Client: What chemical problem does this site on ribonuclease H from Planctomycetes bacterium MalM25 pose for my nanobody?

The target is: MPRYHAYAHGLSAHPDGLGSYAAIAVTPTSRRVIQHAYRHTTADRMAIRAATSALRSCPAGSSVRLYLDRRRVYDAIASGNLERWRLDSWKARVGGKPIKHADLWRDLDNAAADRDVVVALANRDDDNFSECVRLARGAAQSPLKLTDRGYRPTPTRSSRPSQRPTNRPTSRPLQAGDPCPKCQVSVTRREVTGQTRKPGQRYCWAWLLRCPNCGARYQTKQGRRRIESNPPSPASA

The starting nanobody is: QVQLQESGGGLVQPGGSLRLSCAASGTLSRLGYMGWYRQAPGKERELVASIFDDGSSEYAESVEGRFTISRDNVKNTLYLQMNSLKPEDTAMYYCRDLFTNSWGQGTQVTVSS

Backbone model:
Amino acid sequence: MPRYHAYAHGLSAHPDGLGSYAAIAVTPTSRRVIQHAYRHTTADRMAIRAATSALRSCPAGSSVRLYLDRRRVYDAIASGNLERWRLDSWKARVGGKPIKHADLWRDLDNAAADRDVVVALANRDDDNFSECVRLARGAAQSPLKLTDRGYRPTPTRSSRPSQRPTNRPTSRPLQAGDPCPKCQVSVTRREVTGQTRKPGQRYCWAWLLRCPNCGARYQTKQGRRRIESNPPSPASA
Amino acid sequence: QVQLQESGGGLVQPGGSLRLSCAASGTLSRLGYMGWYRQAPGKERELVASIFDDGSSEYAESVEGRFTISRDNVKNTLYLQMNSLKPEDTAMYYCRDLFTNSWGQGTQVTVSS
Repeated sequence: MPRYHAYAHGLSAHPDGLGSYAAIAVTPTSRRVIQHAYRHTTADRMAIRAATSALRSCPAGSSVRLYLDRRRVYDAIASGNLERWRLDSWKARVGGKPIKHADLWRDLDNAAADRDVVVALANRDDDNFSECVRLARGAAQSPLKLTDRGYRPTPTRSSRPSQRPTNRPTSRPLQAGDPCPKCQVSVTRREVTGQTRKPGQRYCWAWLLRCPNCGARYQTKQGRRRIESNPPSPASA
Repeated sequence: QVQLQESGGGLVQPGGSLRLSCAASGTLSRLGYMGWYRQAPGKERELVASIFDDGSSEYAESVEGRFTISRDNVKNTLYLQMNSLKPEDTAMYYCRDLFTNSWGQGTQVTVSS
């Protein structure tokens, strides 16, 4: 029963939105390669598509070690985010809108469900991963571009912040469980550790809110803590 | 071993439609990554559309919105519905099993006013 080793890499060139991906699936006796380029897309979408294609290059029911370098895709598999989003029907917990990239997350979840997948962060020195990166870059140079169905242009921050008033419909600060303003996935509390304190600093961040889908981080007053007024370190006096 | 045979090509006027079929003798790959390619005279063969066994499909930009790839896994048949045909769609069309690198012999599509 051979284990498949699968490799996935996606990229997008800004500002024109051109993107591409590659996937490689190998056993000791076989090698399968997929590469494609897309006219308008994002690096996140290319990374998700790459992972899905990598899995689909392995037979259903197979054992697959999936190597990739996009943290959001790694976390989707390794941290149970796909299962959580599936249980929420790929919609925001509040308001019922589809989560960002719901189309592609659903496809990835379907491909993973039929296989025994262990995901790993890729080593840049791995020959197969390095080749996957080269293939993805080479696909971007192809004159043939596919259409990324489901891609919706994301307005730049400067060009179109919102058609709605500049604040959210509610007057309250963002809280854990609220939809991410960028992608609608519920934000989660993330503890902040190891932060360097400056002399005289009165507050630090104990935690912040983070979107597990897009990685956006939000600082709120509720996550601030006043630094205890301890005497200065004796060595510093 | 998989043997692939295309059919449904022909001569058609601009704006017309054709439906290509690709019949497989033997067993299609269970990984099920199939595609349609085309080759115009003097040009390199190019991917037109591809489809996985679960129906997930992708298209070349030049045919998006006009062509539809589909498959019938019970009949082991791959289809390409081609609408709004243009003279630049004139080519020999081939089906391919992308995992086994098996090719059909091709069927000619000619779009001529």

Consultant: The surface mixes arginines with hydrophobic side chains, so a binder has to cover greasy patches while accommodating charges that prefer water. All structures and binding changes here are computed from modelled interfaces, not measured.

Client: Would the S56D replacement in CDR2 cost the binder grip?

Consultant: Yes, its predicted grip loosens. Neither the serine nor the aspartate version settles into a reliable pose, so contacts cannot explain why. The starting sequence remains the working design.

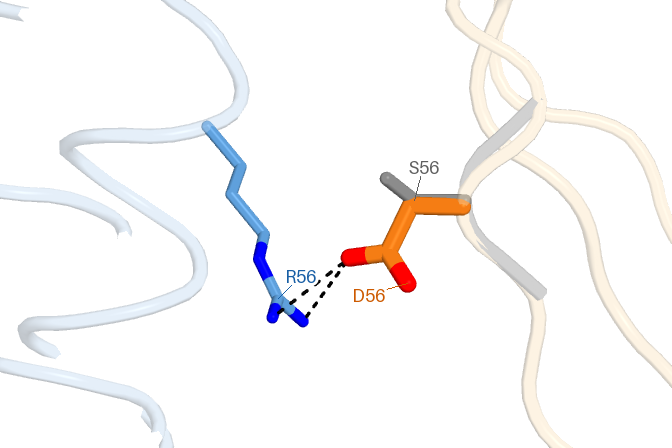
S56D near target Arg56, with the old side chain gray, the new one orange and target residues blue. Throughout, dashed lines are the polar contacts of just the one model drawn; a bond that most other predictions lack is treated as absent in the text.

Client: Could F99E in CDR3 give a tighter hold?

Consultant: No, the modelled hold is looser. An aromatic ring becomes a carboxylate, but there is still no dependable pose to interpret. The binder keeps Phe99.

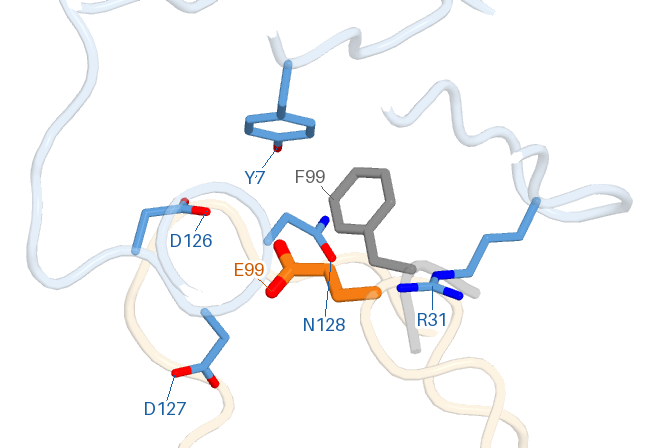
F99E with target Tyr7, Arg31, Asp126, Asp127 and Asn128.

Client: Can R30D in CDR1 be regarded as beneficial?

Consultant: Yes, it is predicted to help. The binder, uncertainly placed with Arg30, now adopts a clear pose in which its Asp30 forms a salt bridge with target Arg32. Reversing the charge plausibly turns repulsion into attraction. This becomes the working design.

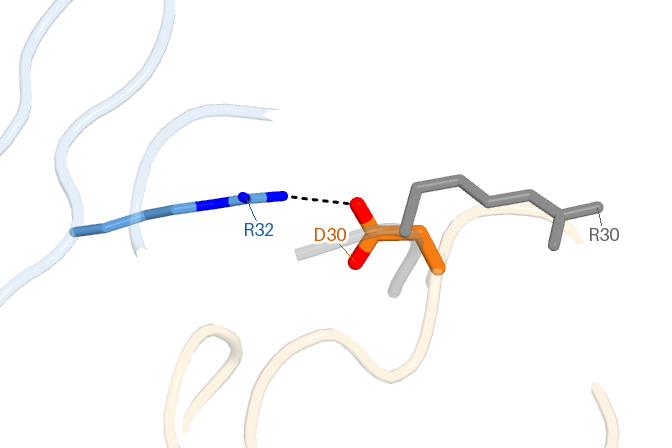
R30D beside target Arg32.

Client: Is F52Y in CDR2 better, worse or the same?

Consultant: Worse, by prediction. Binder Phe52 rests against target Ile34, Ser53 and Arg56, whereas the tyrosine design has no reliable placement. Its added hydroxyl may crowd that spot or be costly to bury. Phe52 stays.

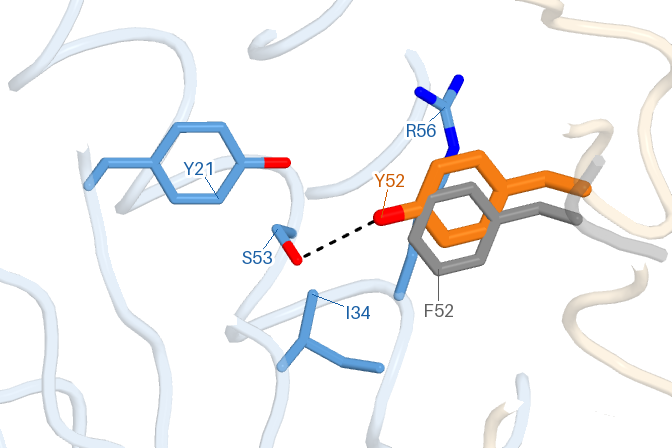
F52Y among target Tyr21, Ile34, Ser53 and Arg56.

Client: If L98F were made in CDR3, would the grip loosen?

Consultant: No, the computed grip tightens. Binder Leu98 only grazes target Val33, and Phe98 only brushes target His36, while binder Glu64 loses its packing against target Arg149. These contacts do not explain the gain, but Phe98 joins the working design.

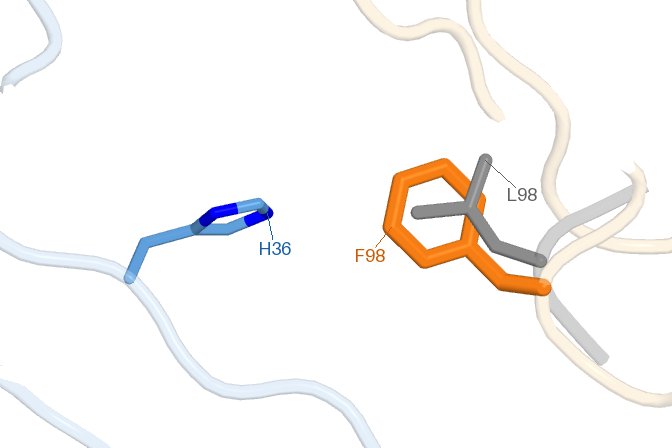
L98F beside target His36.

Client: Could F52I strengthen the hold?

Consultant: No, a far looser hold is expected. The binder's ring against target Ile34, Ser53 and Arg56 gives way to a shorter, branched side chain, and the pose becomes uncertain. Since tyrosine also loses, this spot seems to suit a flat, wholly nonpolar ring. Phe52 is retained.

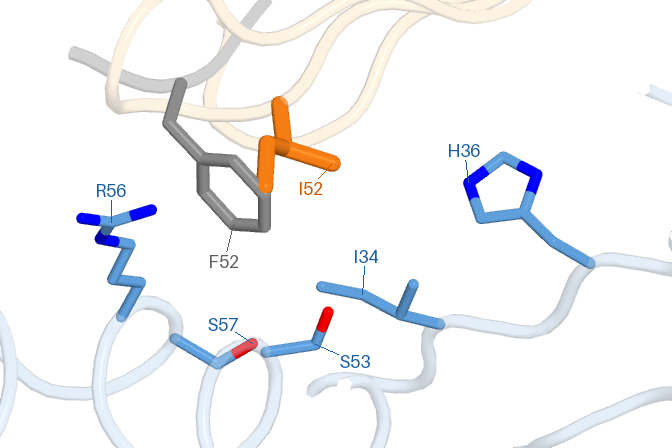
F52I with target Ile34, His36, Ser53, Arg56 and Ser57.

Client: Does F99I benefit engagement of the target?

Consultant: No, it is modelled as strongly detrimental. In the working design, Phe99 lies against target Arg32, Ile34 and Ser57; with isoleucine, no trustworthy pose emerges. Isoleucine is hydrophobic too, but probably lacks the breadth to span those residues, so it is dropped.

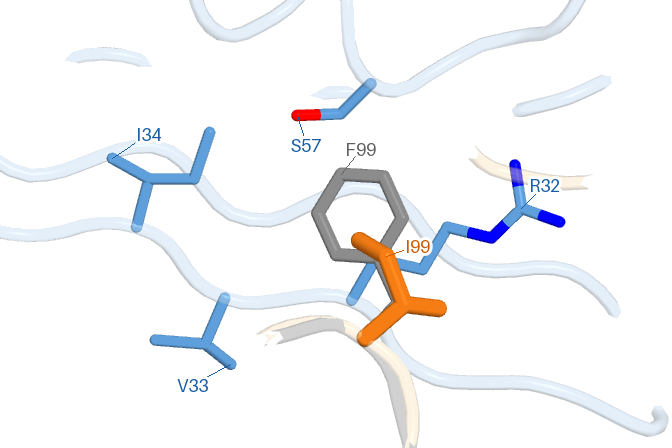
F99I with target Arg32, Val33, Ile34 and Ser57.

Client: How does E58W in CDR2 compare with the working design?

Consultant: Its predicted binding is far worse. Binder Glu58 forms a salt bridge with target Arg49, hydrogen-bonds to target Tyr38, and packs against that tyrosine and target Leu146. Tryptophan leaves the pose unresolved, perhaps because it adds bulk and removes the negative charge. Glu58 stays.

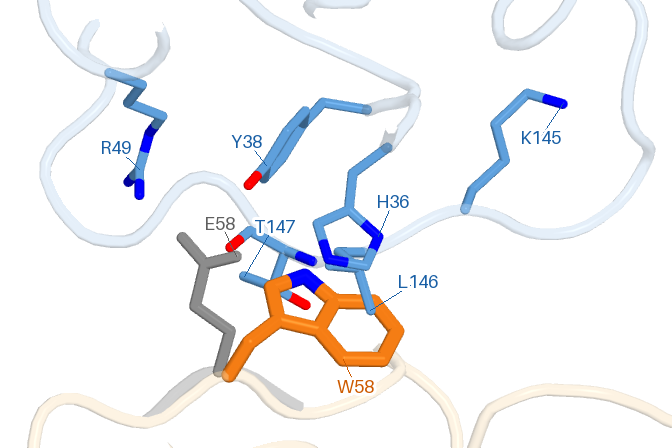
E58W with target Tyr38, Arg49, Leu146 and their neighbours.

Client: Would the binder lose grip with E58H?

Consultant: Yes, the computed grip loosens greatly. Histidine is smaller than tryptophan and can accept a hydrogen bond, yet it also yields no settled pose. Both replacements remove the carboxylate that serves target Arg49 and Tyr38, which suggests that this loss matters beyond size alone. The binder keeps Glu58.

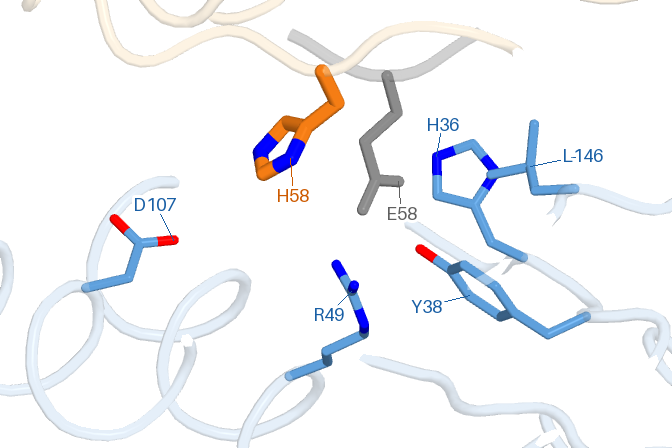
E58H with target His36, Tyr38, Arg49, Asp107 and Leu146.

Client: Could Y33W in CDR1 make the hold firmer?

Consultant: No, the predicted hold is much weaker. Binder Tyr33 sits against target Ile34 and hydrogen-bonds to target His36, while the tryptophan design cannot be placed with confidence. Its larger ring system lacks the hydroxyl and may be unable to do both jobs. Tyr33 remains.

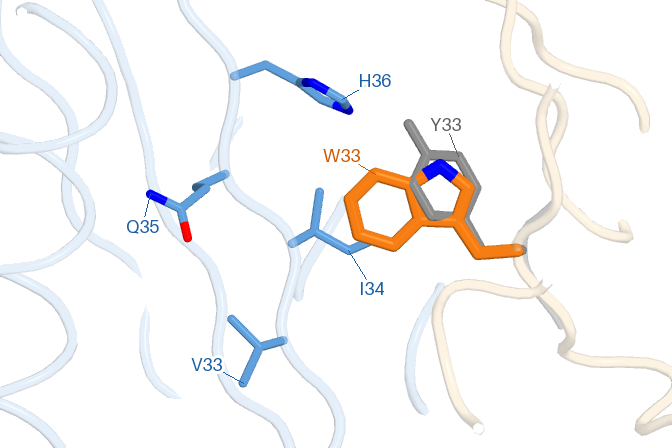
Y33W alongside target Val33, Ile34, Gln35 and His36.

Client: Can F99H be counted as helpful?

Consultant: No, it is expected to be very harmful. The packing of binder Phe99 against target Arg32, Ile34 and Ser57 gives way to an uncertain pose. Histidine is flat but smaller and more polar; taken with glutamate and isoleucine, that points to a need for a broad hydrophobic ring. Phe99 stays.

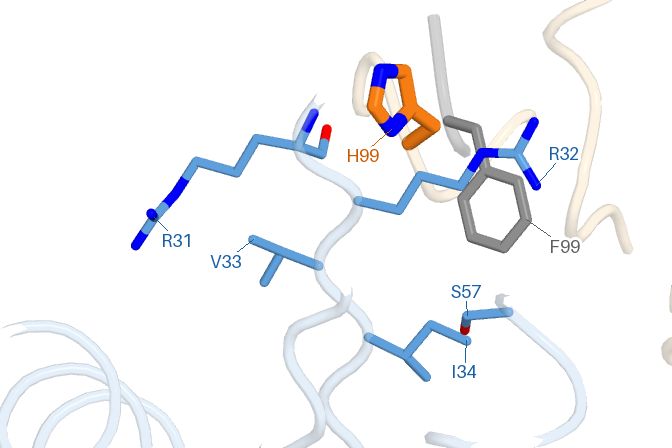
F99H with target Arg31, Arg32, Val33, Ile34 and Ser57.

Client: Is the D30T design better, worse or unchanged?

Consultant: Worse, as modelled. Binder Asp30 pairs its charge with target Arg32, whereas neutral Thr30 hardly reaches it. This supports the idea that R30D helps through the salt bridge, beyond just removing an arginine. Asp30 is kept.

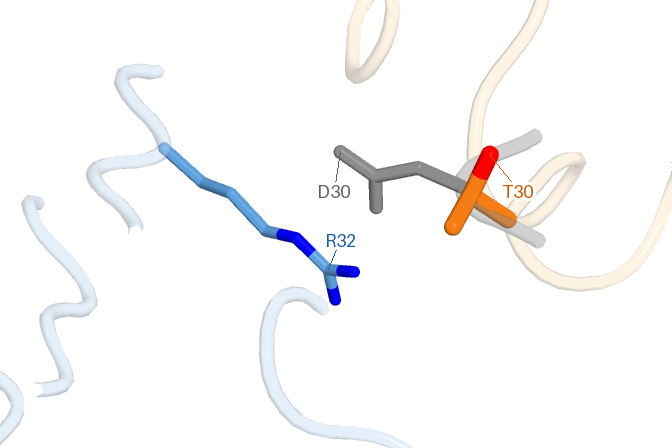
D30T beside target Arg32.

Client: Would S56F weaken the grip?

Consultant: No, the predicted grip tightens. Binder Ser56 hydrogen-bonds to target Arg56, and Phe56 packs against it instead. Binder Glu64 also regains its packing with target Arg149. An aromatic face can cover much of an arginine, which may outweigh a hydrogen bond that water could supply. The earlier aspartate offers no such face, though it belongs to a different background. Phe56 enters the working design.

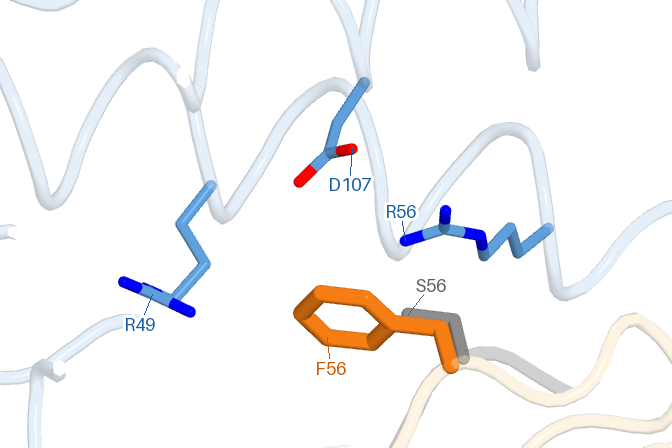
S56F with target Arg49, Arg56 and Asp107.

Client: Could G32L in CDR1 give a tighter hold?

Consultant: Yes, the computed hold is tighter. Binder Gly32 makes no lasting contact, while Leu32 nestles against target Ser57, Cys58 and Pro59, apparently filling unused space. Elsewhere, binder Tyr59 gains packing with target Arg149, and binder Glu61 with target Lys145, so a wider settling may contribute. Leu32 is carried forward.

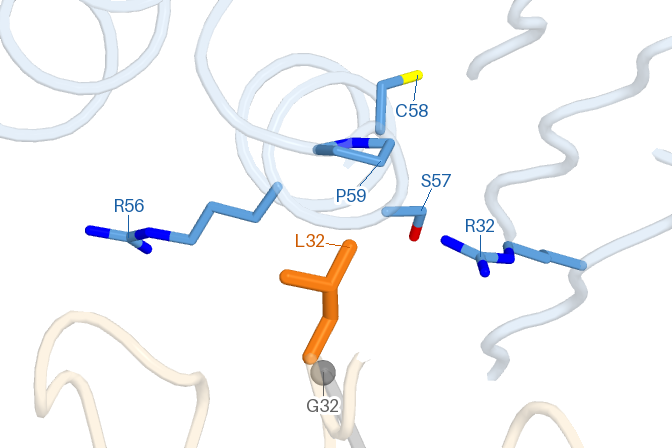
G32L with target Arg32, Arg56, Ser57, Cys58 and Pro59.

Client: Which design comes out best overall?

Consultant: The one combining R30D, G32L, S56F and L98F. It has a confidently modelled interface and is predicted to bind far better than the start.

Its sequence is: QVQLQESGGGLVQPGGSLRLSCAASGTLSDLLYMGWYRQAPGKERELVASIFDDGFSEYAESVEGRFTISRDNVKNTLYLQMNSLKPEDTAMYYCRDFFTNSWGQGTQVTVSS

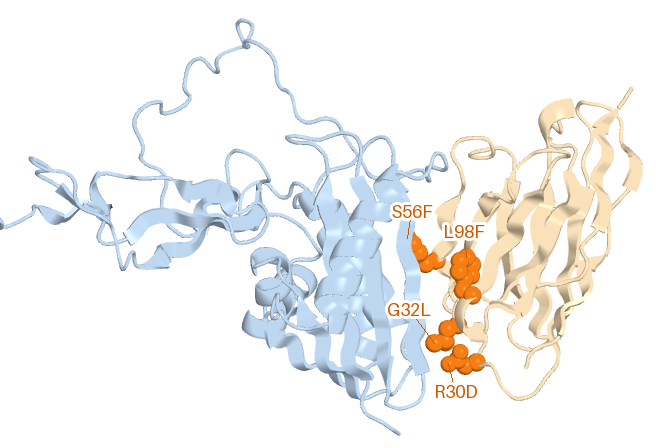
The final complex, with the target pale blue, the binder pale orange and the replaced side chains as orange spheres.

Client: What does this target want from a binder?

Consultant: The predictions favor carboxylates facing its arginines: binder Asp30, Asp54, Glu58, Glu61 and Glu64 pair with target Arg32, Arg56, Arg49, Arg39 and Arg149, respectively. Of these, only positions 30 and 58 are tested by replacement.

They also favor well-fitted rings. Binder Tyr33, Phe52 and Phe99 gather around target Ile34, and binder Phe56 covers target Arg56 while reaching target Asp107. Binder Leu32 adds packing near target Pro59, framework Leu47 meets target Leu144 and Leu146, and binder Tyr59 shares a backbone hydrogen bond with target Thr147. Phenylalanine is preferred at binder position 98 for unclear reasons.

On the binder, the predictions argue against removing the charge of Asp30 or Glu58, swapping the rings at 33, 52 and 99 even for similar side chains, and adding acids merely because the target is rich in arginine.